Biochemist: The surface this nanobody covers on its target, a Bacillus PadR family transcriptional regulator, is a helix face rich in arginine and lysine, plus neighboring strands bearing a tryptophan. Residues are numbered sequentially along each chain, not by an antibody scheme.

The target: MKKYGIVKNGVILERFSDRDEMKREFIKRREEDKELWGRELKFDELLEDEKLEVMEEKLKELRDFLDFARENYDGRTIQTHTRIYADELQWLIEHAKSNLGYTNS

The starting nanobody: QVQLVESGGGLVQSGDSLRLSCTASGRLSIFDEVGWYRQAPGKRRELVADINSNGDTFYADSVKGRFTISRDNTKDTVYLQMNSLKPEDTAVYYCNAKIYSTSQEYWGKGTQVTVSS

Co-folded model of the target and the binder:
């Protein structure tokens, strides 16, 4: 899942789920403000429910890989190419602490 | 400074194909987004197609299905394959490249494409 936005000086002015819709609005608005940018939003720019959706997709990929490994693994090393960036991993750790009832310290 | 050099423009007939190339003087991979704009006489410059570092593409409605953008980072070159050309595609085509983190935007000098009926 990817999200997009019209951004000025790091401030998100409008959010989009569809890249083409974002691009059309960006082109229209850029004629009046050349400092606008239309781009994919970084993980830290996502809304909390959007962050959850991204991480649920990655965790599903990892769970499916682990299920395959348990059914087919015969002592060999296997690997996956699911990528989790450092800020994504940090968010996941903090979110997991909250769901388990730990204080955030 | 990074320079963008377009090539492949020319005079063609309606229905013909043409391939534009834009070569960066540095590494193309430093750009978050590269693409093609065009400007016909008396009109504003308009986005034709672009491609980001993930390979996601955008096409203007007027060219969708006829034009294809691609990039080759090993040759530091972005391509625009233009099929089924129409007289309405007549314009100067400009290469554009963007770096989001520094808010830098680069333009080529343009290459003329003329489509006769």
């Amino acid at each position: 899942m990817k999200k997009y936005g019209i951004v000025k000086n790091g401030v998100i002015l409008e959010r989009f789920s569809d890249r083409d819709e974002m691009k059309r609005e960006f082109i229209k608005r850029r004629e009046e403000d050349k400092e606008l940018w239309g781009r994919e939003l970084k993980f830290d720019e996502l809304l909390e429910d959007e962050k959850l959706e991204v991480m649920e997709e990655k965790l599903k990929e990892l769970r499916d890989f682990l299920d395959f490994a348990r059914e087919n693994y015969d002592g060999r090393t296997i690997q996956t190419h699911t990528r989790i960036y450092a800020d994504e991993l940090q968010w996941l750790i903090e979110h997991a602490k909250s769901n388990l009832g730990y204080t955030n310290s | 400074q990074v320079q963008l050099v377009e090539s492949g423009g020319g005079l063609v007939q309606s229905g013909d194909s043409l391939r534009l190339s834009c070569t960066a003087s540095g590494r193309l991979s430093i750009f978050d987004e590269v693409g093609w704009y065009r400007q016909a006489p008396g009109k504003r410059r308009e986005l034709v197609a672009d491609i980001n570092s993930n390979g996601d593409t955008f096409y203007a409605d007027s060219v969708k299905g006829r034009f294809t953008i691609s990039r080759d980072n090993t040759k530091d070159t972005v391509y625009l394959q233009m099929n089924s050309l129409k007289p309405e595609d007549t314009a100067v085509y400009y290469c554009n490249a963007k770096i989001y983190s520094t808010s830098q935007e680069y333009w080529g000098k343009g290459t003329q494409v003329t489509v006769s009926s």

Structural biologist: The structures and binding effects are all computed, not measured, so they may be mistaken.

Biochemist: One mutant has D56E and K98A. The binder's Asp56, in CDR2, pairs with the target's Lys2 and rests on Arg19. Its Lys98, in CDR3, lies against the target's Trp37, near the like charge of Arg30. Is this a stronger binder than the starting design, or a weaker one?

Structural biologist: Neither; it is predicted to bind about equally, so the original remains the current lead. Glu56 trades Lys2 for a hydrogen bond to the target's Tyr4 and approaches its Glu40. Ala98 keeps Trp37 without the repulsion, while the binder's Asp61 loses a salt bridge to Arg24. Gains and losses may cancel.

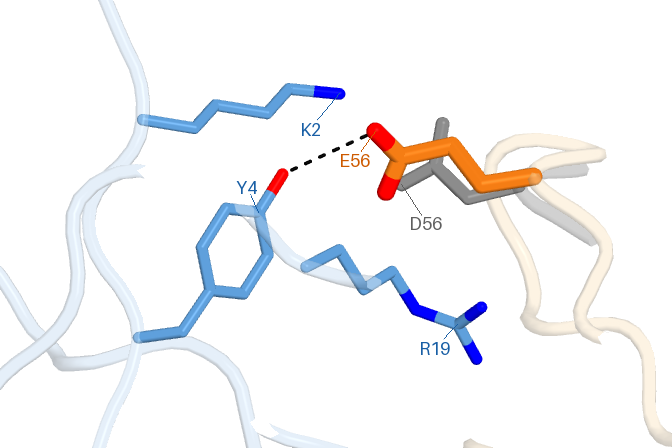
D56E beside target Lys2, Tyr4 and Arg19, with the old side chain gray, the new one orange and target residues blue. In every panel, a dashed line is a polar contact in that particular model; the description keeps to bonds found in a majority of the models.

Biochemist: In CDR2, Asn52 grazes the target's Arg19, and Thr57 makes a backbone hydrogen bond to it. Do N52F and T57V improve binding, or are they a liability?

Structural biologist: They are a major predicted liability, and no reliable complex emerges. Valine retains the backbone groups, so crowding by phenylalanine is a plausible cause, though neither substitution is isolated.

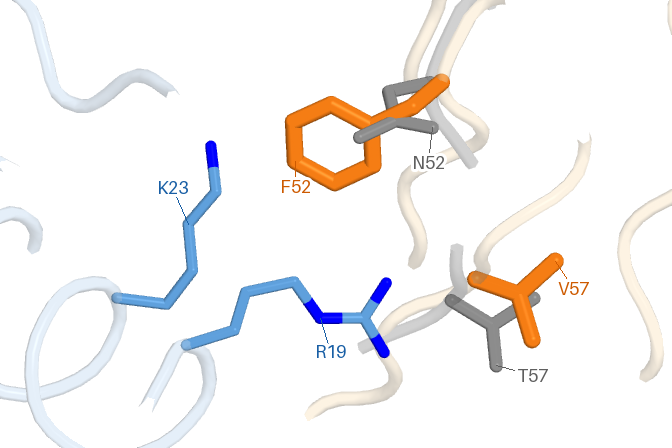
N52F and T57V near target Arg19 and Lys23.

Biochemist: N52S changes that same asparagine, and T102I replaces a CDR3 threonine with no lasting target contact. Any binding penalty?

Structural biologist: None; the prediction is a bonus, and this mutant becomes the current lead. Ser52 still only brushes Arg19, and Ile102 finds no stable partner, so the contacts don't explain the gain.

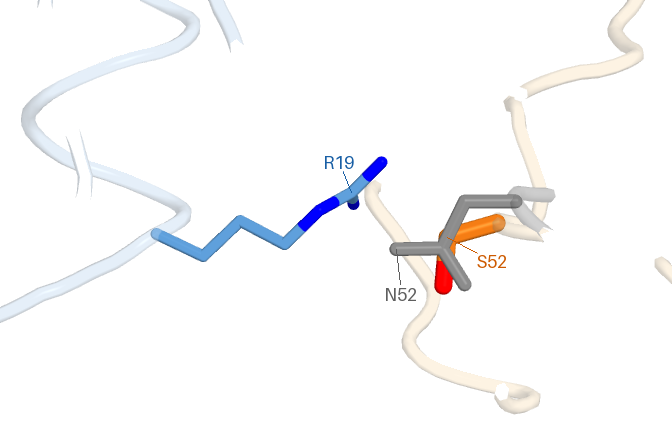
N52S beside target Arg19.

Biochemist: Glu33, in CDR1, forms salt bridges with the target's Arg19 and Lys23, while Ser103, in CDR3, sits against its Trp37. Is E33R with S103R an upgrade for binding?

Structural biologist: No, it is a steep predicted downgrade, with no convincing placement on the target. Arg33 would face positive charges, making repulsion likely, and Arg103 adds another near an already basic surface.

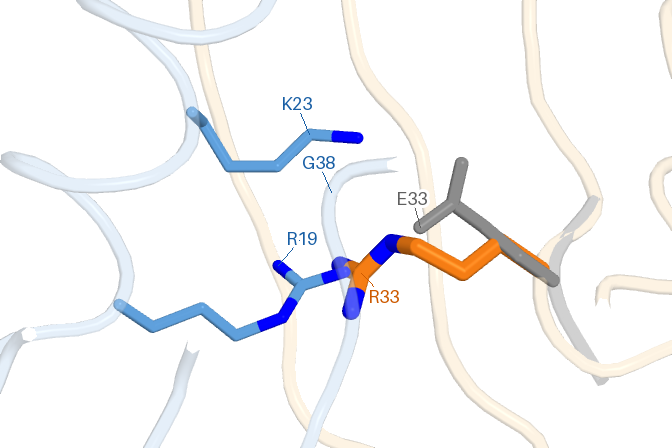
E33R, overlaid on the earlier design's pose, with target Arg19, Lys23 and Gly38.

Biochemist: Phe58, in CDR2, lies across Asp20, Lys23, Arg24 and Ile27 of the target helix. Is F58Y, together with S103E beside Trp37, harmful or helpful to the complex?

Structural biologist: Helpful, by prediction, and both join the current lead. Tyr58 covers the same helix residues, and Glu103 still touches Trp37. The extra negative charge may suit this basic target, although no new salt bridge appears.

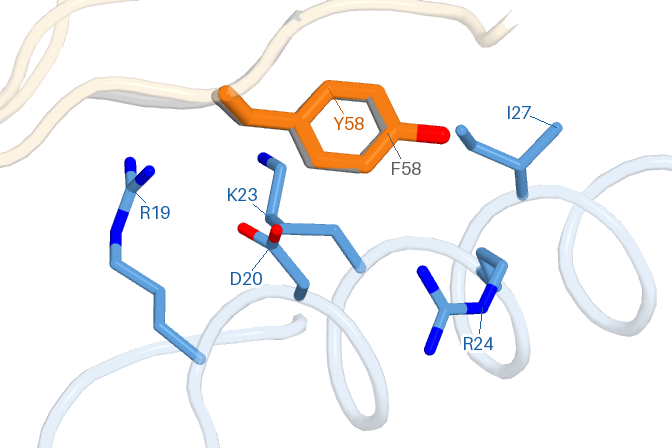
F58Y with target Arg19, Asp20, Lys23, Arg24 and Ile27.

Biochemist: In CDR3, Tyr100 leans on the target's Trp37 and Arg39, and Glu105 pairs with its Arg30. Do Y100V and E105G make a stronger binder or a weaker one?

Structural biologist: A much weaker one is expected, and its position is uncertain. Valine lacks the broad ring and glycine cannot form the salt bridge, so either could loosen this loop's hold.

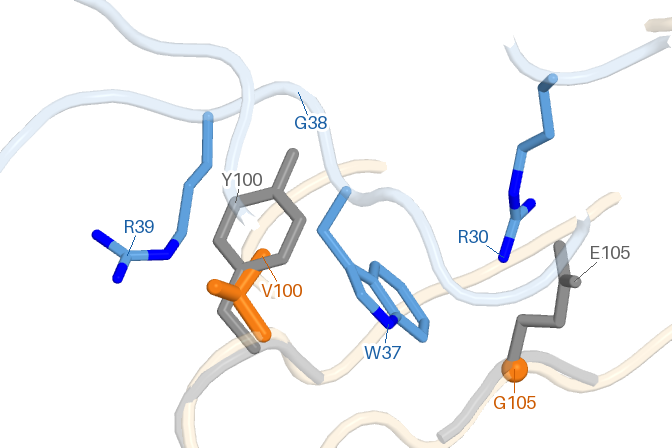
Y100V and E105G, overlaid on the earlier design's pose, with target Arg30, Trp37, Gly38 and Arg39.

Biochemist: Q104I replaces a CDR3 glutamine that skims the target's Trp37, and E105L replaces the partner of Arg30. Improvement or liability?

Structural biologist: A serious liability in the model, which settles on no dependable arrangement. Leucine offers bulk but no charge for Arg30. Losing Glu105 is the common thread with the previous mutant, though Ile104 could contribute.

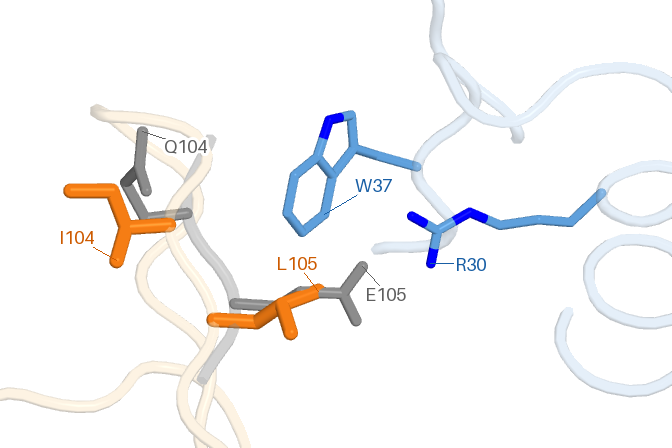
E105L and Q104I near target Arg30 and Trp37.

Biochemist: Like Glu33, the binder's Asp50 in CDR2 forms salt bridges with the target's Arg19 and Lys23. Any penalty from E33K and D50Y?

Structural biologist: Yes, a heavy predicted penalty, with no trustworthy binding geometry. One acid becomes a base and the other a bulky neutral ring, presumably leaving Arg19 and Lys23 without countercharges.

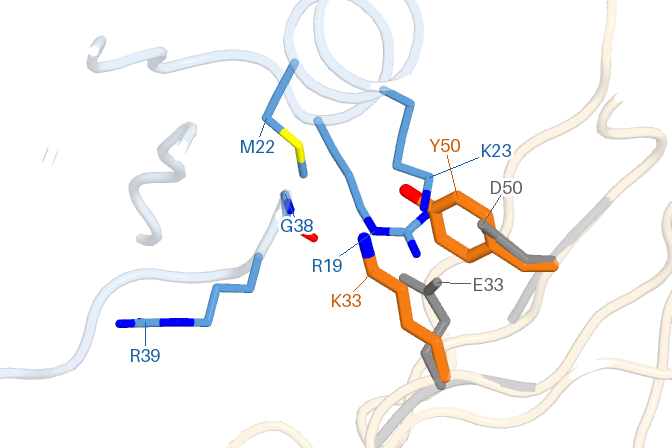
E33K and D50Y, overlaid on the earlier design's pose, with target Arg19, Met22, Lys23, Gly38 and Arg39.

Biochemist: D50E lengthens that acid, and D56Y puts a ring where aspartate meets the target's Lys2 and Arg19. Is that an upgrade?

Structural biologist: No, it is computed to be a large downgrade. Glu50 holds Lys23 but loses Arg19, and Tyr56 rests on Arg19 without pairing with Lys2. The binder's Tyr58 also leaves Arg24. At position 50, reach may matter as well as charge.

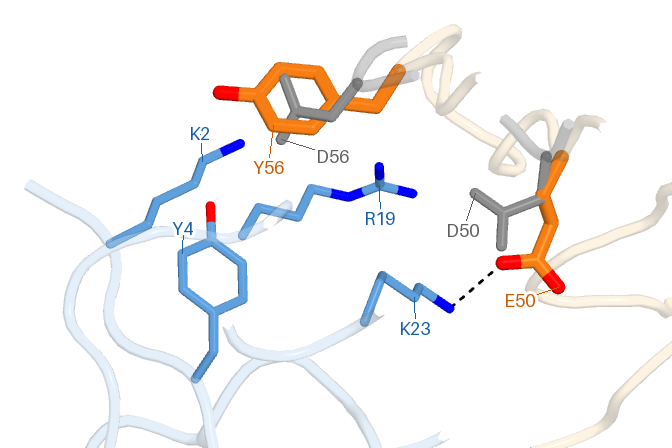
D56Y and D50E with target Lys2, Tyr4, Arg19 and Lys23.

Biochemist: The binder's Ser52 brushes the target's Arg19, and its Glu103 rests on Trp37. Are S52Q and E103L harmful or helpful?

Structural biologist: Very harmful, the prediction says, and the binder cannot be placed with confidence. Glutamine may be too long for position 52, and leucine removes a potentially useful charge. Their effects can't be separated.

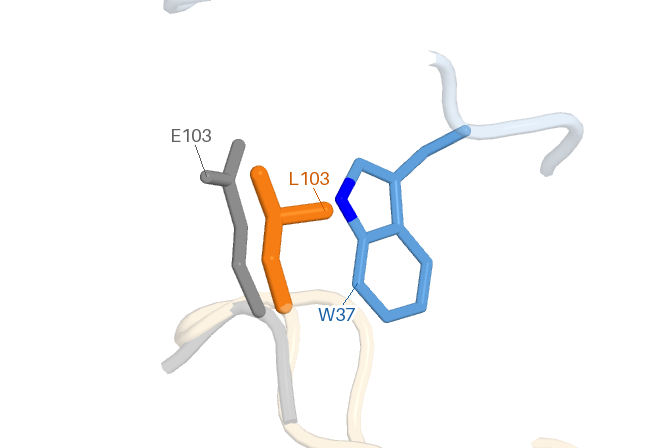
E103L, overlaid on the earlier design's pose, beside target Trp37.

Biochemist: D56H and Y58H put histidines in place of the Lys2 partner and the ring spanning the target helix. Stronger or weaker?

Structural biologist: Far weaker, as modelled. His56 keeps no consistent target contact. His58 hydrogen bonds to Asp20 and touches Lys23 but gives up Arg24 and Ile27. A smaller, more polar ring probably covers this helix poorly, compounding the lost salt bridge.

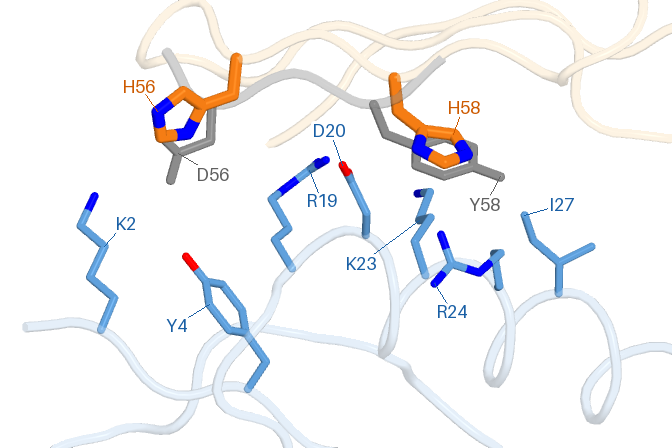
Y58H and D56H with target Lys2, Tyr4, Arg19, Asp20, Lys23, Arg24 and Ile27.

Biochemist: In the current lead, Ser52 grazes the target's Arg19, and Thr57 only skims Arg19 and Asp20. Do S52R and T57P improve binding?

Structural biologist: They are a large predicted liability, despite new contacts. Arg52 lies on Arg19 and pairs with the target's Glu40, but approaches the positive Lys2. Pro57 makes a backbone hydrogen bond to Arg19. The binder's Tyr37 gains Ile27 and its Lys98 gains Phe26, while Tyr58 loses Arg24 and Ile27. The binder seems to shift at the expense of its helix packing.

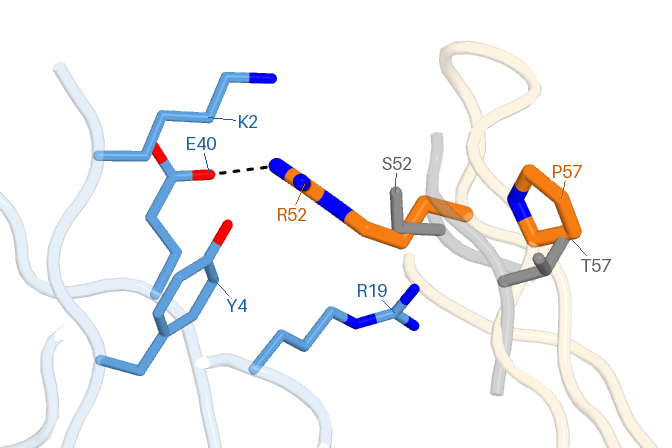
S52R and T57P with target Lys2, Tyr4, Arg19 and Glu40.

Biochemist: D56E again lengthens the partner of the target's Lys2, while Y58F removes the hydroxyl from the ring on the helix. Any penalty?

Structural biologist: None predicted, and no bonus either, so the current lead stays. Glu56 again swaps Lys2 for Tyr4, close to Glu40, and Phe58 retains the helix contacts. The hydroxyl looks dispensable, which suggests that S103E supplied the earlier gain.

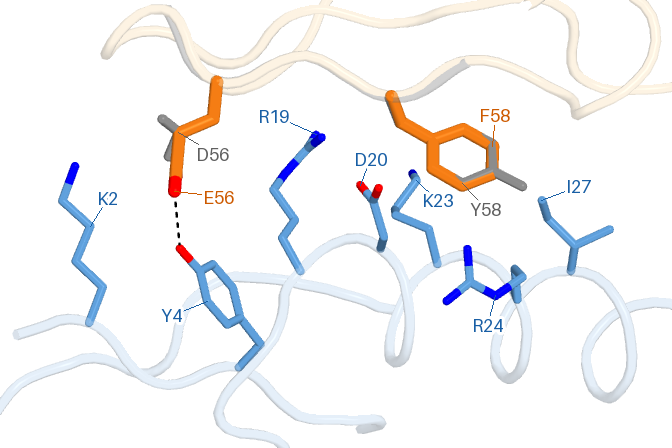
Y58F and D56E with target Lys2, Tyr4, Arg19, Asp20, Lys23, Arg24 and Ile27.

Biochemist: Now that same Y58F comes with Y100H, replacing the ring against the target's Trp37 and Arg39. An upgrade?

Structural biologist: No, a predicted downgrade. Both new rings keep their predecessors' partners, so no lost contact accounts for it. Since Y58F appears tolerated, the likelier cause is His100, whose smaller, more polar ring may pack less well against tryptophan.

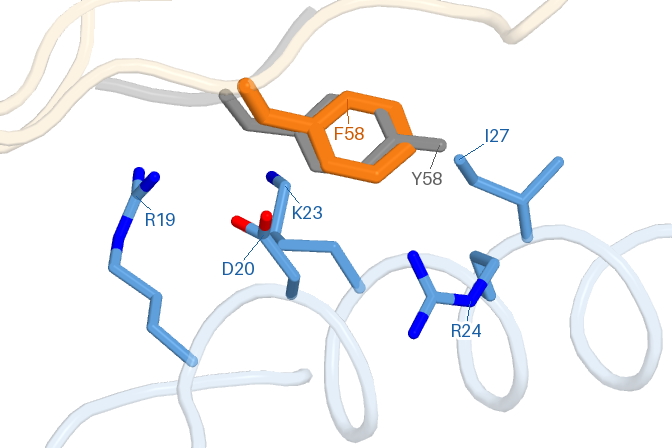
Y58F with target Arg19, Asp20, Lys23, Arg24 and Ile27.

Biochemist: Asn54, in CDR2, now only lightly touches the target's Lys2 and Glu40. Is N54D harmful or helpful alongside Y100F, at the ring on Trp37 and Arg39?

Structural biologist: Helpful in the prediction, and this becomes the current lead. Asp54 lies against Lys2 and forms a salt bridge with it, which may outweigh repulsion from Glu40. Phe100 keeps Trp37 and Arg39 without a hydroxyl. Either substitution could contribute.

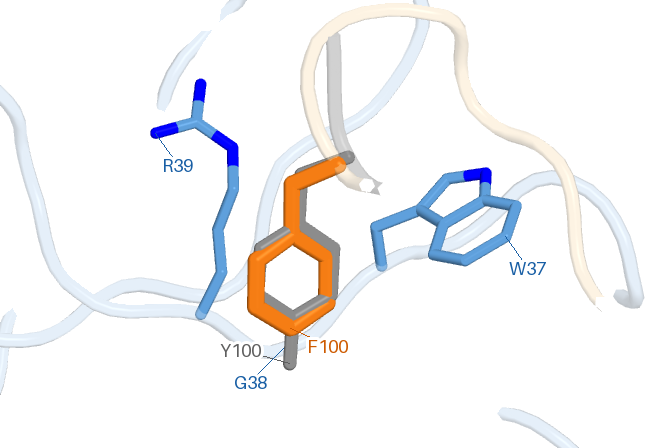
Y100F with target Trp37, Gly38 and Arg39.

Biochemist: E33N neutralizes a partner of the target's Arg19 and Lys23, and D56E lengthens a partner of its Lys2. Stronger or weaker?

Structural biologist: Much weaker by prediction, with no credible docked structure. D56E appears tolerated in earlier mutants, though they lack Asp54, so suspicion falls mainly on Asn33. Polarity without charge is probably insufficient there.

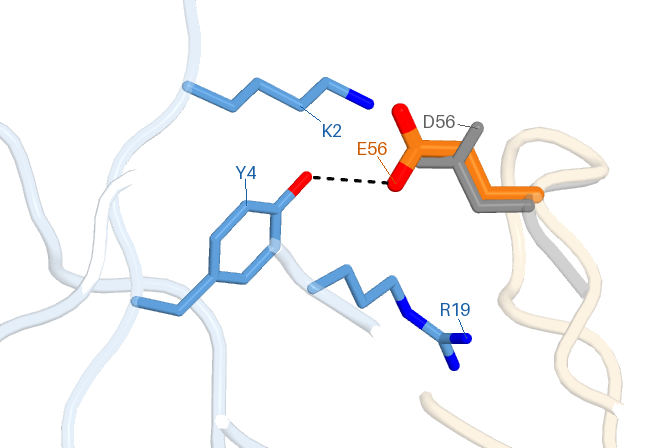
D56E with target Lys2, Tyr4 and Arg19.

Biochemist: Y58K and F100L replace the ring on the target helix and the ring on Trp37 and Arg39. Improvement or liability?

Structural biologist: A severe predicted liability, leaving the binding arrangement unresolved. Lys58 would bring positive charge toward Lys23 and Arg24, and Leu100 lacks a flat aromatic face. Either may be responsible.

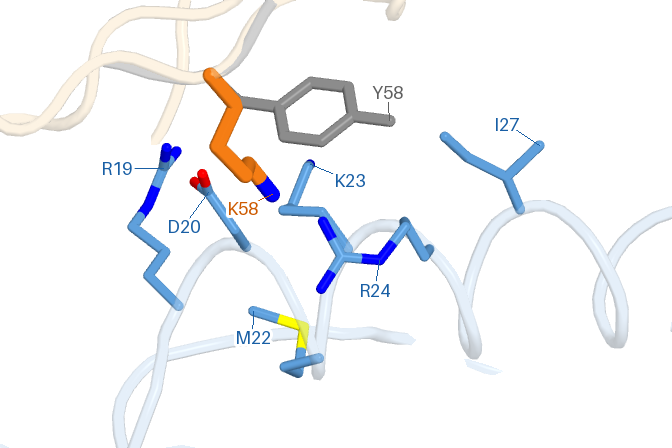
Y58K, overlaid on the earlier design's pose, with target Arg19, Asp20, Met22, Lys23, Arg24 and Ile27.

Biochemist: Which design comes out best overall?

Structural biologist: The one carrying N52S, N54D, F58Y, Y100F, T102I and S103E. It is predicted to bind far better than the starting design, with moderate confidence in its interface.

Its sequence: QVQLVESGGGLVQSGDSLRLSCTASGRLSIFDEVGWYRQAPGKRRELVADISSDGDTYYADSVKGRFTISRDNTKDTVYLQMNSLKPEDTAVYYCNAKIFSIEQEYWGKGTQVTVSS

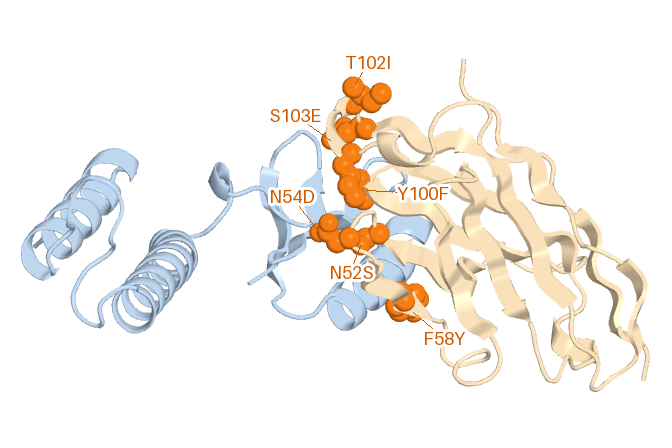
The whole final complex, with the target pale blue, the binder pale orange and side chains that differ from the start as orange spheres.

Biochemist: So what does this target want from a binder?

Structural biologist: The predictions favor acids facing its basic residues: the binder's Glu33 and Asp50 at Arg19 and Lys23, Asp54 and Asp56 at Lys2, and Glu105 at Arg30. They favor phenylalanine or tyrosine at binder position 58, across the helix, and at 100, against Trp37 and Arg39. Serine at 52 and glutamate at 103 also appear to suit it. In the framework, Arg44 pairs with the target's Glu31 and Leu47 rests on its Ile27, though neither is varied.

Since the substitutions come in pairs, individual effects are inferred. With that caution, the predictions argue against neutralizing or reversing those acids, lengthening Asp50, putting large side chains at 52, or replacing the rings at 58 and 100 with histidine or nonaromatic residues.